# A nanobody against UPF0102 protein L21SP5_01635

The binder covered a surface made of a helical face, a neighbouring strand and loops toward the C-terminus of the target, UPF0102 protein L21SP5_01635 from Bacteroidota. Every structure and binding effect here was computed, not measured.

Target sequence: MSQHSETGKWGEALAVDFFAKKKFKIEATNWHWHNKEIDLIVSNQREIIFVEVKTRTAGVLAKPEEALTRAKQKHLLQAANAYIIDHDINKEARFDVITIWINGKQHNLKHTPNAFGPQW

Starting nanobody: QVQLQESGGGLVQAGGSLRLSCAASERTSSIYAMGWFRQGPGKEREFAAAIIWRSGNTYYADSVKGRFTISRDNDKNTVYLQMNSLKPDDTAVYYCAATALRIESQIGNELYYAYWGQGTQVTVSS

Backbone model:
Amino acid sequence: MSQHSETGKWGEALAVDFFAKKKFKIEATNWHWHNKEIDLIVSNQREIIFVEVKTRTAGVLAKPEEALTRAKQKHLLQAANAYIIDHDINKEARFDVITIWINGKQHNLKHTPNAFGPQW
Amino acid sequence: QVQLQESGGGLVQAGGSLRLSCAASERTSSIYAMGWFRQGPGKEREFAAAIIWRSGNTYYADSVKGRFTISRDNDKNTVYLQMNSLKPDDTAVYYCAATALRIESQIGNELYYAYWGQGTQVTVSS
């Protein structure tokens, strides 16, 4: 039995909770534009943050290609540009990654701010 | 969709000047910044210059500062790159780029530019 959609939903809920506790407004979750998706969009008075949420089950090795995938960065960039245009956003934009490891009923969360770049 | 069209490239002798133009489609009200990147033979693409559309603030790579001037014409949705005192090392394909992202601190980072022209060749002979 696959647990992928339930694990992914739990990971996304943990990411939302993380930013809500930091007093960010949750602007959108799973925002779609054409064939691209932004997992989480949050904001405060100065910034709008486009967040990629990576959820893993403990014991499953992280794939090296996630650290090297320029195509995924381009997709997120394109979707973020569309969001800003659609919503006439007037805030500094930022790209973050939330990585969550789930082990049964336990989890670990890592927040990587300003993750958009060559090592993304 | 923002579409960009470069023009003004060509062959010029060292010490000469060229002016590049980049016309944007009718969606310039959504554009935060436009700029120029260049890729020389065997090199990675690098930042040259950028302008923030509303403020008019300009930014230059150290390698072109004092020789290149970026400007804009709001009525024509066009940015220009005036290139003076050209050197053989300035030989490159010059790409116009644009972004709707409000990222002034990352203005020189090509990863933040979503819209790109096809490029125009500039060749500076010695």
């Amino acid at each position: 039995m696959s647990q992928h959609s339930e694990t992914g939903k739990w990971g996304e809920a943990l990411a939302v909770d993380f930013f809500a506790k930091k007093k960010f407004k949750i602007e959108a979750t799973n925002w779609h534009w054409h064939n691209k998706e932004i997992d989480l969009i949050v904001s405060n008075q100065r910034e709008i943050i486009f967040v990629e949420v990576k959820t893993r089950t403990a014991g499953v090795l992280a794939k090296p290609e996630e650290a090297l995938t320029r195509a995924k960065q381009k997709h997120l960039l394109q979707a973020a540009n569309a969001y800003i245009i659609d919503h006439d956003i007037n805030k500094e934009a930022r790209f973050d990654v939330i990585t969550i490891w789930i082990n049964g009923k336990q989890h670990n969360l890592k927040h990587t701010p300003n993750a958009f770049g060559p090592q993304w | 969709q923002v579409q960009l069209q470069e023009s003004g490239g060509g062959l010029v002798q060292a010490g000469g000047s060229l002016r590049l133009s980049c016309a944007a489609s009718e969606r310039t009200s959504s554009i935060y910044a436009m700029g120029w990147f260049r890729q020389g033979p065997g090199k990675e693409r690098e930042f040259a210059a950028a302008i923030i559309w509303r403020s008019g603030n300009t930014y230059y790579a150290d390698s072109v500062k004092g020789r290149f001037t970026i400007s804009r014409d709001n009525d024509k949705n066009t940015v220009y790159l005036q290139m003076n005192s050209l050197k053989p090392d300035d030989t490159a394909v010059y790409y116009c780029a644009a972004t709707a992202l409000r990222i002034e601190s990352q203005i020189g980072n090509e990863l933040y530019y979503a819209y790109w022209g096809q490029g125009t060749q500039v060749t500076v002979s010695s």

Numbering runs sequentially along each chain rather than following an antibody scheme. The nanobody initially made most of its contacts through CDR3, where the substitutions lay unless noted. Each round was built on and compared with the parent, the best design up to that point.

## Round 1: L101→R and L111→F

L101→R with L111→F left the predicted hold on the target far looser, and the parent stayed. Binder L101 had nestled among target A80, N81, I84, A93 and F95, while L111 lay against target F116 and G117. The variant could not be placed reliably. Arginine plausibly suited that largely nonpolar patch poorly, though phenylalanine may have contributed.

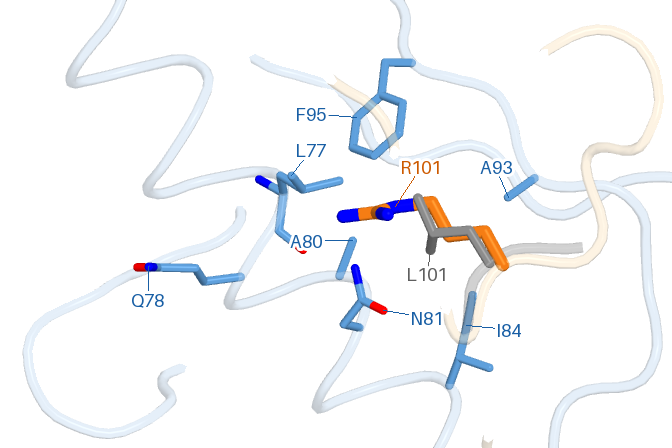
L101→R laid onto the parent's pose near target A80, N81, I84 and F95, with the old side chain gray, the new one orange and target residues blue. Here and below, any dashes link polar atoms that lie close in one sampled model; the discussion ignores those that don't recur across predictions.

## Round 2: T99→S and L111→D

The T99→S and L111→D change helped predicted binding, and both were carried forward. Binder T99 had only grazed target N81, whereas serine hydrogen-bonded to it. Position 111 left target F116 and G117 for K74, a plausible neighbour for an acid.

The pose also shifted. Binder F47, R102 and I103 gained contacts with target W120, E92 and F95, respectively, while binder S30, L101 and Y112 lost theirs with target I85, A93 and F95. Neither substitution could be credited alone.

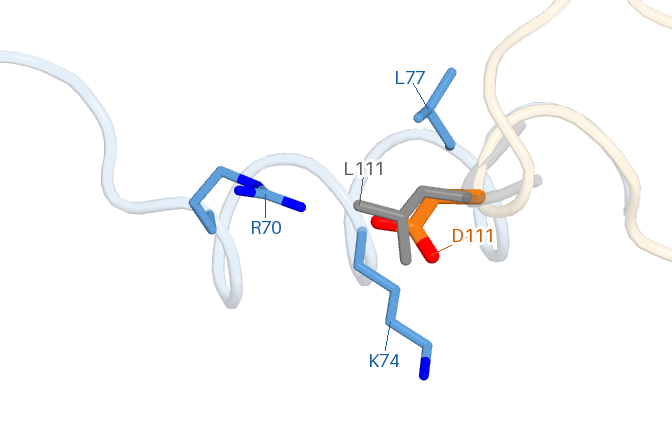
L111→D near target R70, K74 and L77, with the old binder laid onto the new pose.

## Round 3: S105→I and Y112→E

The S105→I and Y112→E variant's modelled grip was far looser than before, and it was dropped. Binder S105 had brushed target P118, Q119 and W120, and Y112 had made a backbone hydrogen bond to target N81. No dependable pose emerged. Isoleucine may have crowded the target's loop, or losing tyrosine may have unsettled CDR3.

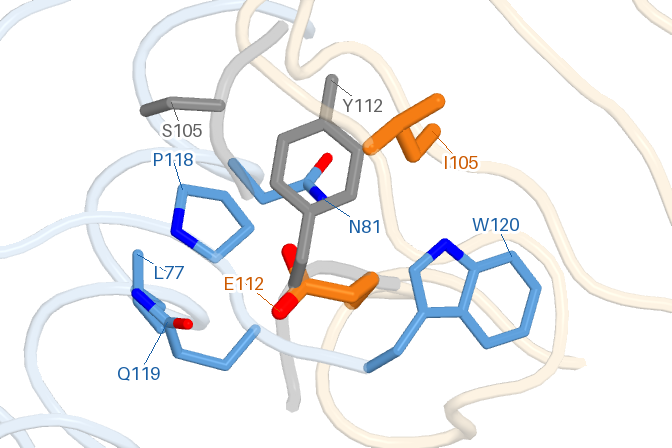
Y112→E and S105→I with target L77, N81, P118 and W120.

## Round 4: I31→T and R102→N

I31→T in CDR1 with R102→N tightened the predicted hold, making this the new parent. Threonine gave up a marginal contact with target I85. Asparagine lost arginine's hydrogen bonds to target N90 and its packing on N90 and K91, but kept the contact with E92 and the backbone-to-backbone hydrogen bond with A93. The long, charged side chain was apparently dispensable, although these contacts did not explain the gain.

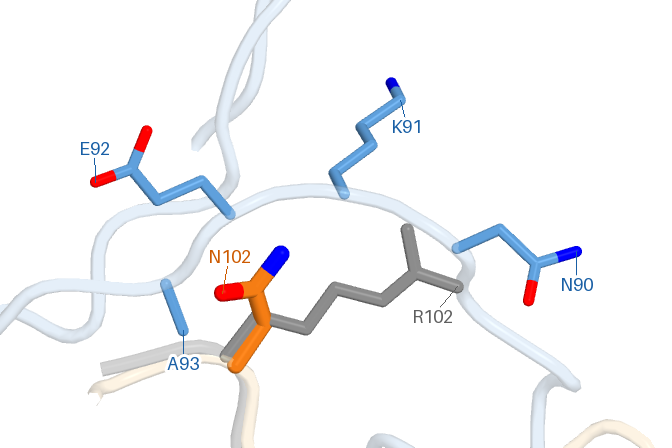
R102→N beside target N90, K91, E92 and A93.

## Round 5: Y59→V and L101→D

The change of Y59→V in CDR2 and L101→D badly hurt predicted binding and was discarded. Binder Y59 had rested on target W120, and L101 on target L77, A80 and N81. The variant's position was uncertain. Burying a carboxylate in place of leucine would be costly, and valine might not reach the tryptophan.

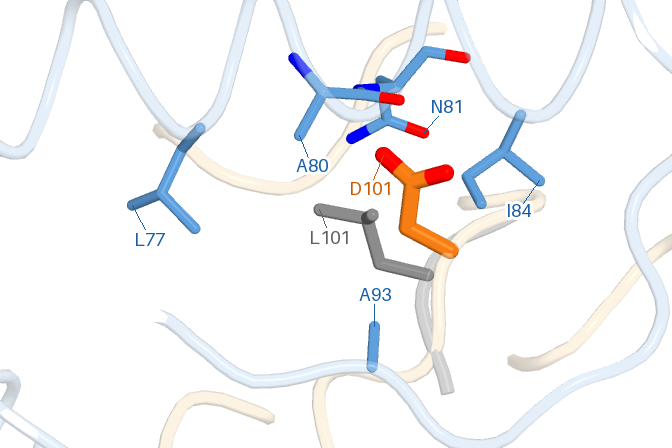
L101→D laid onto the parent's pose near target L77, A80, N81 and I84.

## Round 6: A100→V and S105→L

The A100→V and S105→L variant's computed grip was much looser, so the parent stood. Binder A100 had fitted against target I84 and I85, its backbone hydrogen-bonded to N81, while S105 skimmed the target's terminal loop. No convincing complex formed. Both substitutions added bulk, perhaps where there was little room.

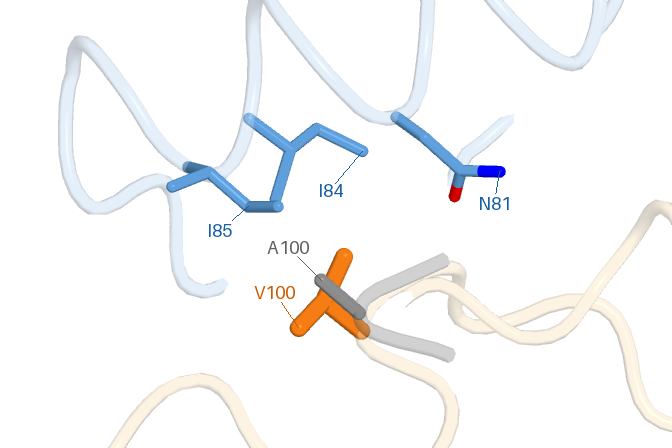
A100→V beside target N81, I84 and I85.

## Round 7: I103→R and A114→H

I103→R with A114→H left the predicted hold about as it was, and neither was kept. Position 103 traded packing on target A93 and F95 for a salt bridge with target E92 and a hydrogen bond to target N114. Histidine retained alanine's contact with target N81 and added W33 and I85, while binder L101 gained target I84 and F95. The cost of stripping water from the new polar groups may have offset these additions.

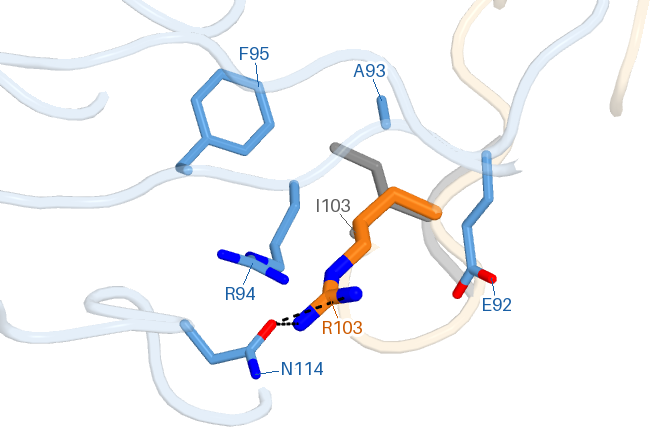
I103→R with target E92, A93, F95 and N114.

## Round 8: Y59→W and S105→D

The change of Y59→W in CDR2 and S105→D was very damaging to predicted binding and was rejected. Both original residues had touched target W120, the serine only faintly. The variant found no trustworthy pose. Aspartate may have been unwelcome beside proline and tryptophan, or the larger ring at 59 may not have fitted.

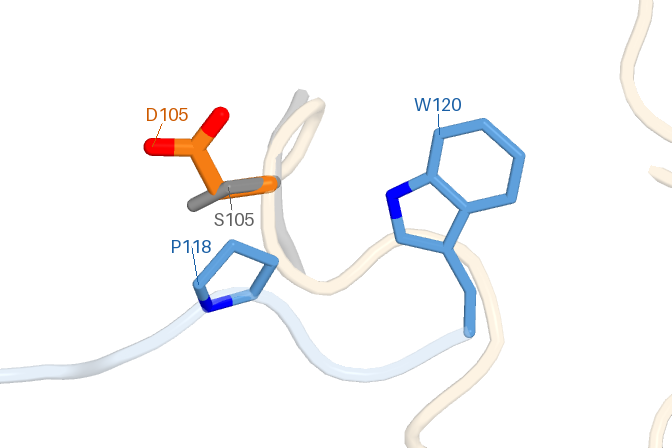
S105→D laid onto the parent's pose near target P118 and W120.

## Round 9: A100→E and Y115→I

The A100→E and Y115→I variant's expected grip was far looser, and the parent remained. Glutamate still touched target I85, but alanine's packing on I84 and backbone hydrogen bond to N81 disappeared. Isoleucine lost tyrosine's contact with target I85. Binder L101 exchanged target L77 for I84, and binder Q106 gained target F116. A larger, charged residue at 100 may have disturbed the close fit against the helix.

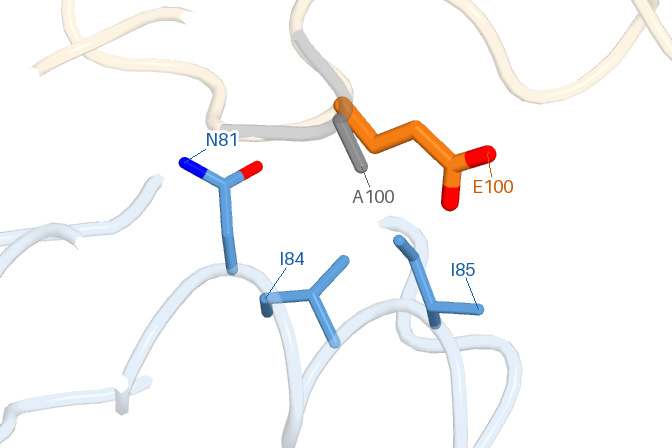
A100→E beside target N81, I84 and I85.

## Round 10: S105→D and Y115→I

S105→D with Y115→I greatly loosened the modelled hold and was set aside. Binder S105 had lightly touched target P118 through W120, and Y115 had leaned on target I85. The variant could not be positioned with confidence. Each substitution had already appeared in a much poorer design, but never alone, so either or both could have been responsible.

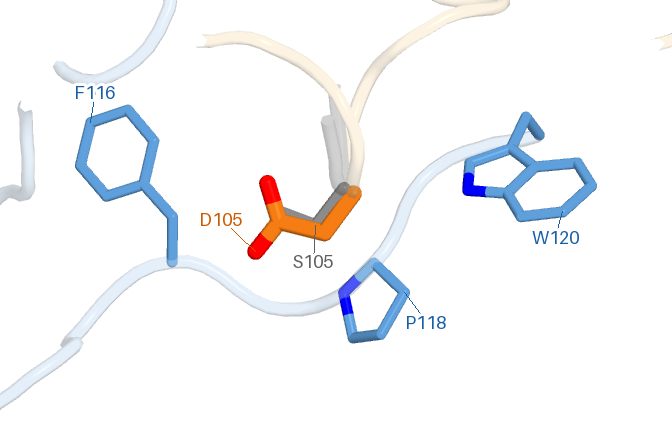
S105→D laid onto the parent's pose near target F116, P118 and W120.

## Round 11: L101→A and Y112→F

The L101→A and Y112→F change sharply hurt predicted binding and was not adopted. Leucine had covered target L77, A80 and N81, and tyrosine's backbone had bonded to N81. No reliable arrangement replaced these contacts. Phenylalanine could in principle make the same backbone bond, which cast suspicion on the space left by alanine, without clearing the lost hydroxyl.

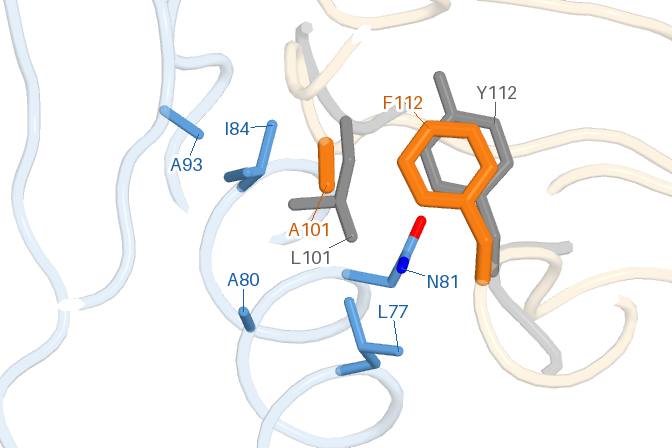
L101→A and Y112→F with target L77, A80, N81 and I84.

## Round 12: E104→Y and A114→T

The E104→Y and A114→T variant's predicted grip was much looser, leaving the parent in place. Tyrosine lost glutamate's faint contact with target W120. Threonine kept alanine's packing on target N81 and added a hydrogen bond to it, while binder Q106 gained target F116. These contacts did not explain the decline, and they showed that an extra hydrogen bond need not mean a better design.

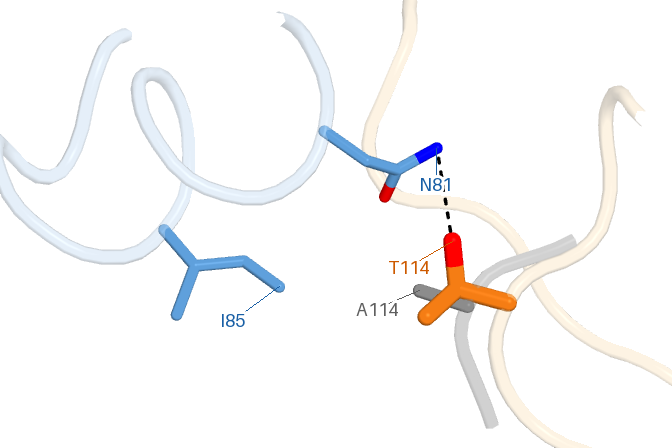
A114→T beside target N81 and I85.

## Round 13: L101→F and Y112→S

L101→F with Y112→S left the computed hold far looser, and both were abandoned. The parent's leucine had met target L77, A80 and N81, with Y112 bonding to N81 through its backbone. The variant's placement was unresolved. Phenylalanine preserved nonpolar character, so its shape may have mattered, as may the loss of the ring at 112.

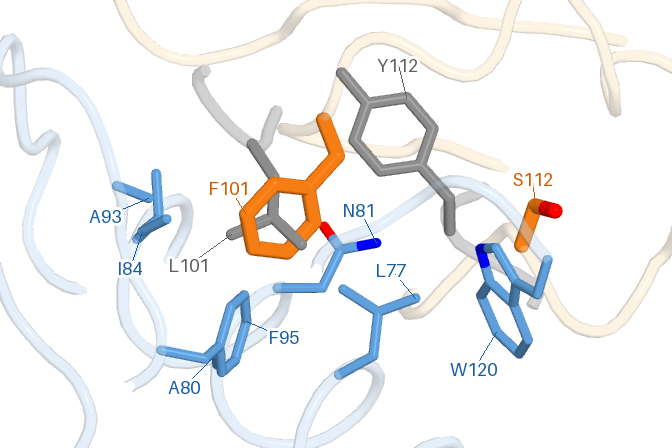
L101→F and Y112→S with target L77, N81, I84 and F95.

## Round 14: L101→S and I103→L

The L101→S and I103→L change severely hurt predicted binding, and the parent was retained. Binder L101 had lain on the target's helix, and I103 on its strand at A93 and F95. No credible pose was obtained. Small, polar serine seemed the likelier cause, although leucine's different branching could also have disturbed the fit.

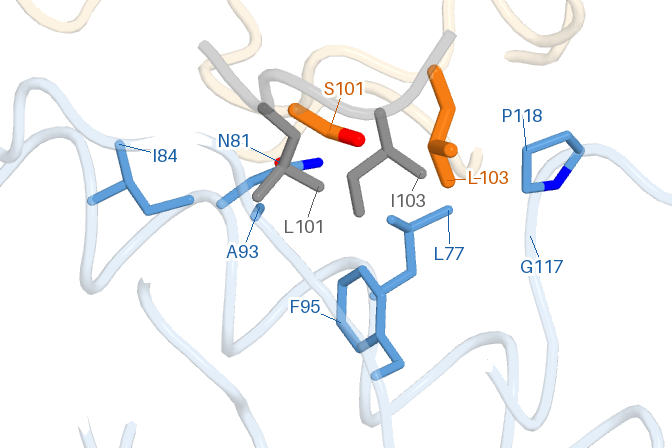
L101→S and I103→L with target L77, N81, A93 and F95.

## Round 15: E104→P and Q106→M

The E104→P and Q106→M variant's predicted grip was tighter, and it became the parent. Proline dropped the slight contact with target W120. Methionine replaced glutamine's hydrogen bond to the target G117 backbone with packing on target L77. Binder Y115 gained target N81, while binder Y59 and N109 lost target W120 and Q119, respectively, and Y112 lost its backbone bond to N81. Methionine may have extended the nonpolar interface, and proline may have stiffened CDR3, but their effects were not separated.

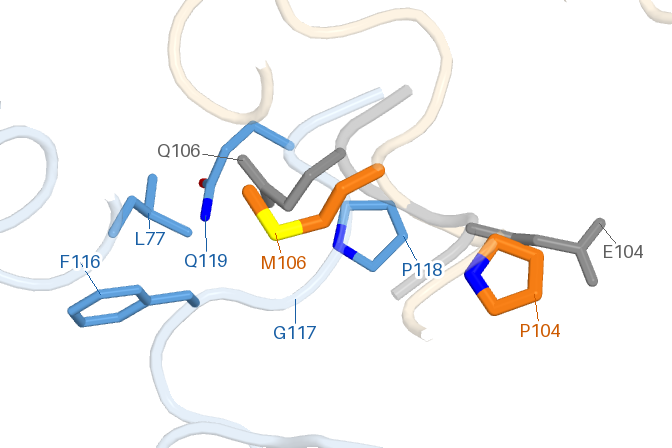
Q106→M and E104→P with target L77, G117, P118 and Q119.

## Round 16: S55→G and G108→S

S55→G in CDR2 with G108→S left the modelled hold essentially unchanged, and the parent stayed. Neither position touched the target consistently, before or after. Binder S30 gained a hydrogen bond to target D88, without evident benefit.

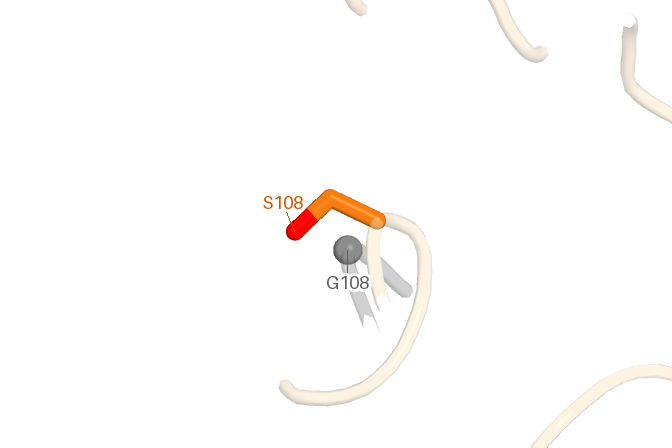
G108→S, with no target residue close enough to draw.

## Round 17: A33→S and G108→S

The change of A33→S in CDR1 and G108→S was roughly neutral for predicted binding and was not kept. Neither the old nor the new residues made lasting contact with the target, which probably explained the tolerance.

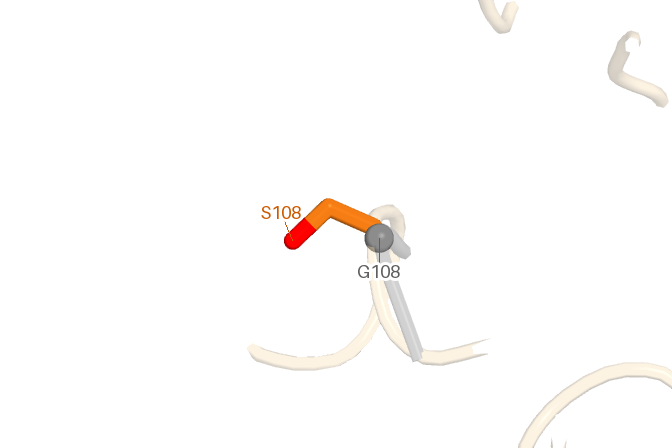
G108→S, with no target residue within drawing range.

## What this target wants

The best design came from round 15 and carried I31→T, T99→S, R102→N, E104→P, Q106→M and L111→D. It was predicted to bind far better than the starting nanobody, with a confidently modelled interface.

Final nanobody: QVQLQESGGGLVQAGGSLRLSCAASERTSSTYAMGWFRQGPGKEREFAAAIIWRSGNTYYADSVKGRFTISRDNDKNTVYLQMNSLKPDDTAVYYCAASALNIPSMIGNEDYYAYWGQGTQVTVSS

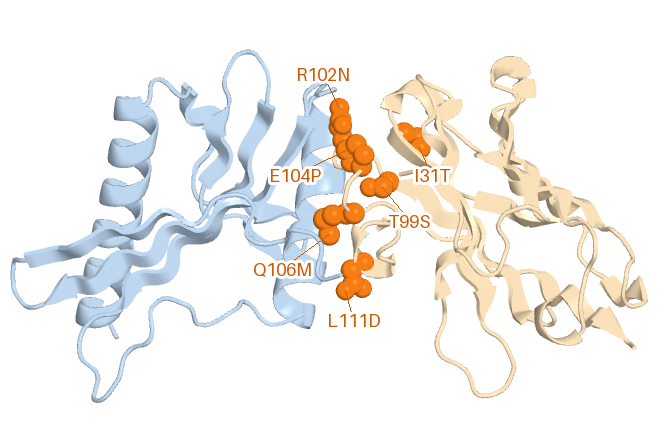
The final complex, with the target pale blue, the binder pale orange and side chains differing from the start as orange spheres.

The predictions favored a nonpolar centre: binder L101 against target L77, A80, N81 and F95, I103 on target A93 and F95, and M106 on target L77. Arginine at 103 was tolerated alongside A114→H. Target N81 accepted hydrogen bonds from binder S99 and the A100 backbone, with binder A114 and Y115 packed against it. Small A100 fitted target I84 and I85, and aromatic Y115 also covered I85.

Around that centre, the predictions favored a compact, neutral N102 with its backbone paired to target A93, and an acidic D111 beside target K74, salt-bridged to R70 in the final model. Binder R54 hydrogen-bonded to target N90, while binder S105 and N109 rested on target P118 and W120, respectively.

With the caveat that every substitution was tested in a pair, the predictions argued against replacing binder L101, Y59, Y112 or Y115, and against adding bulk or charge at A100 or S105.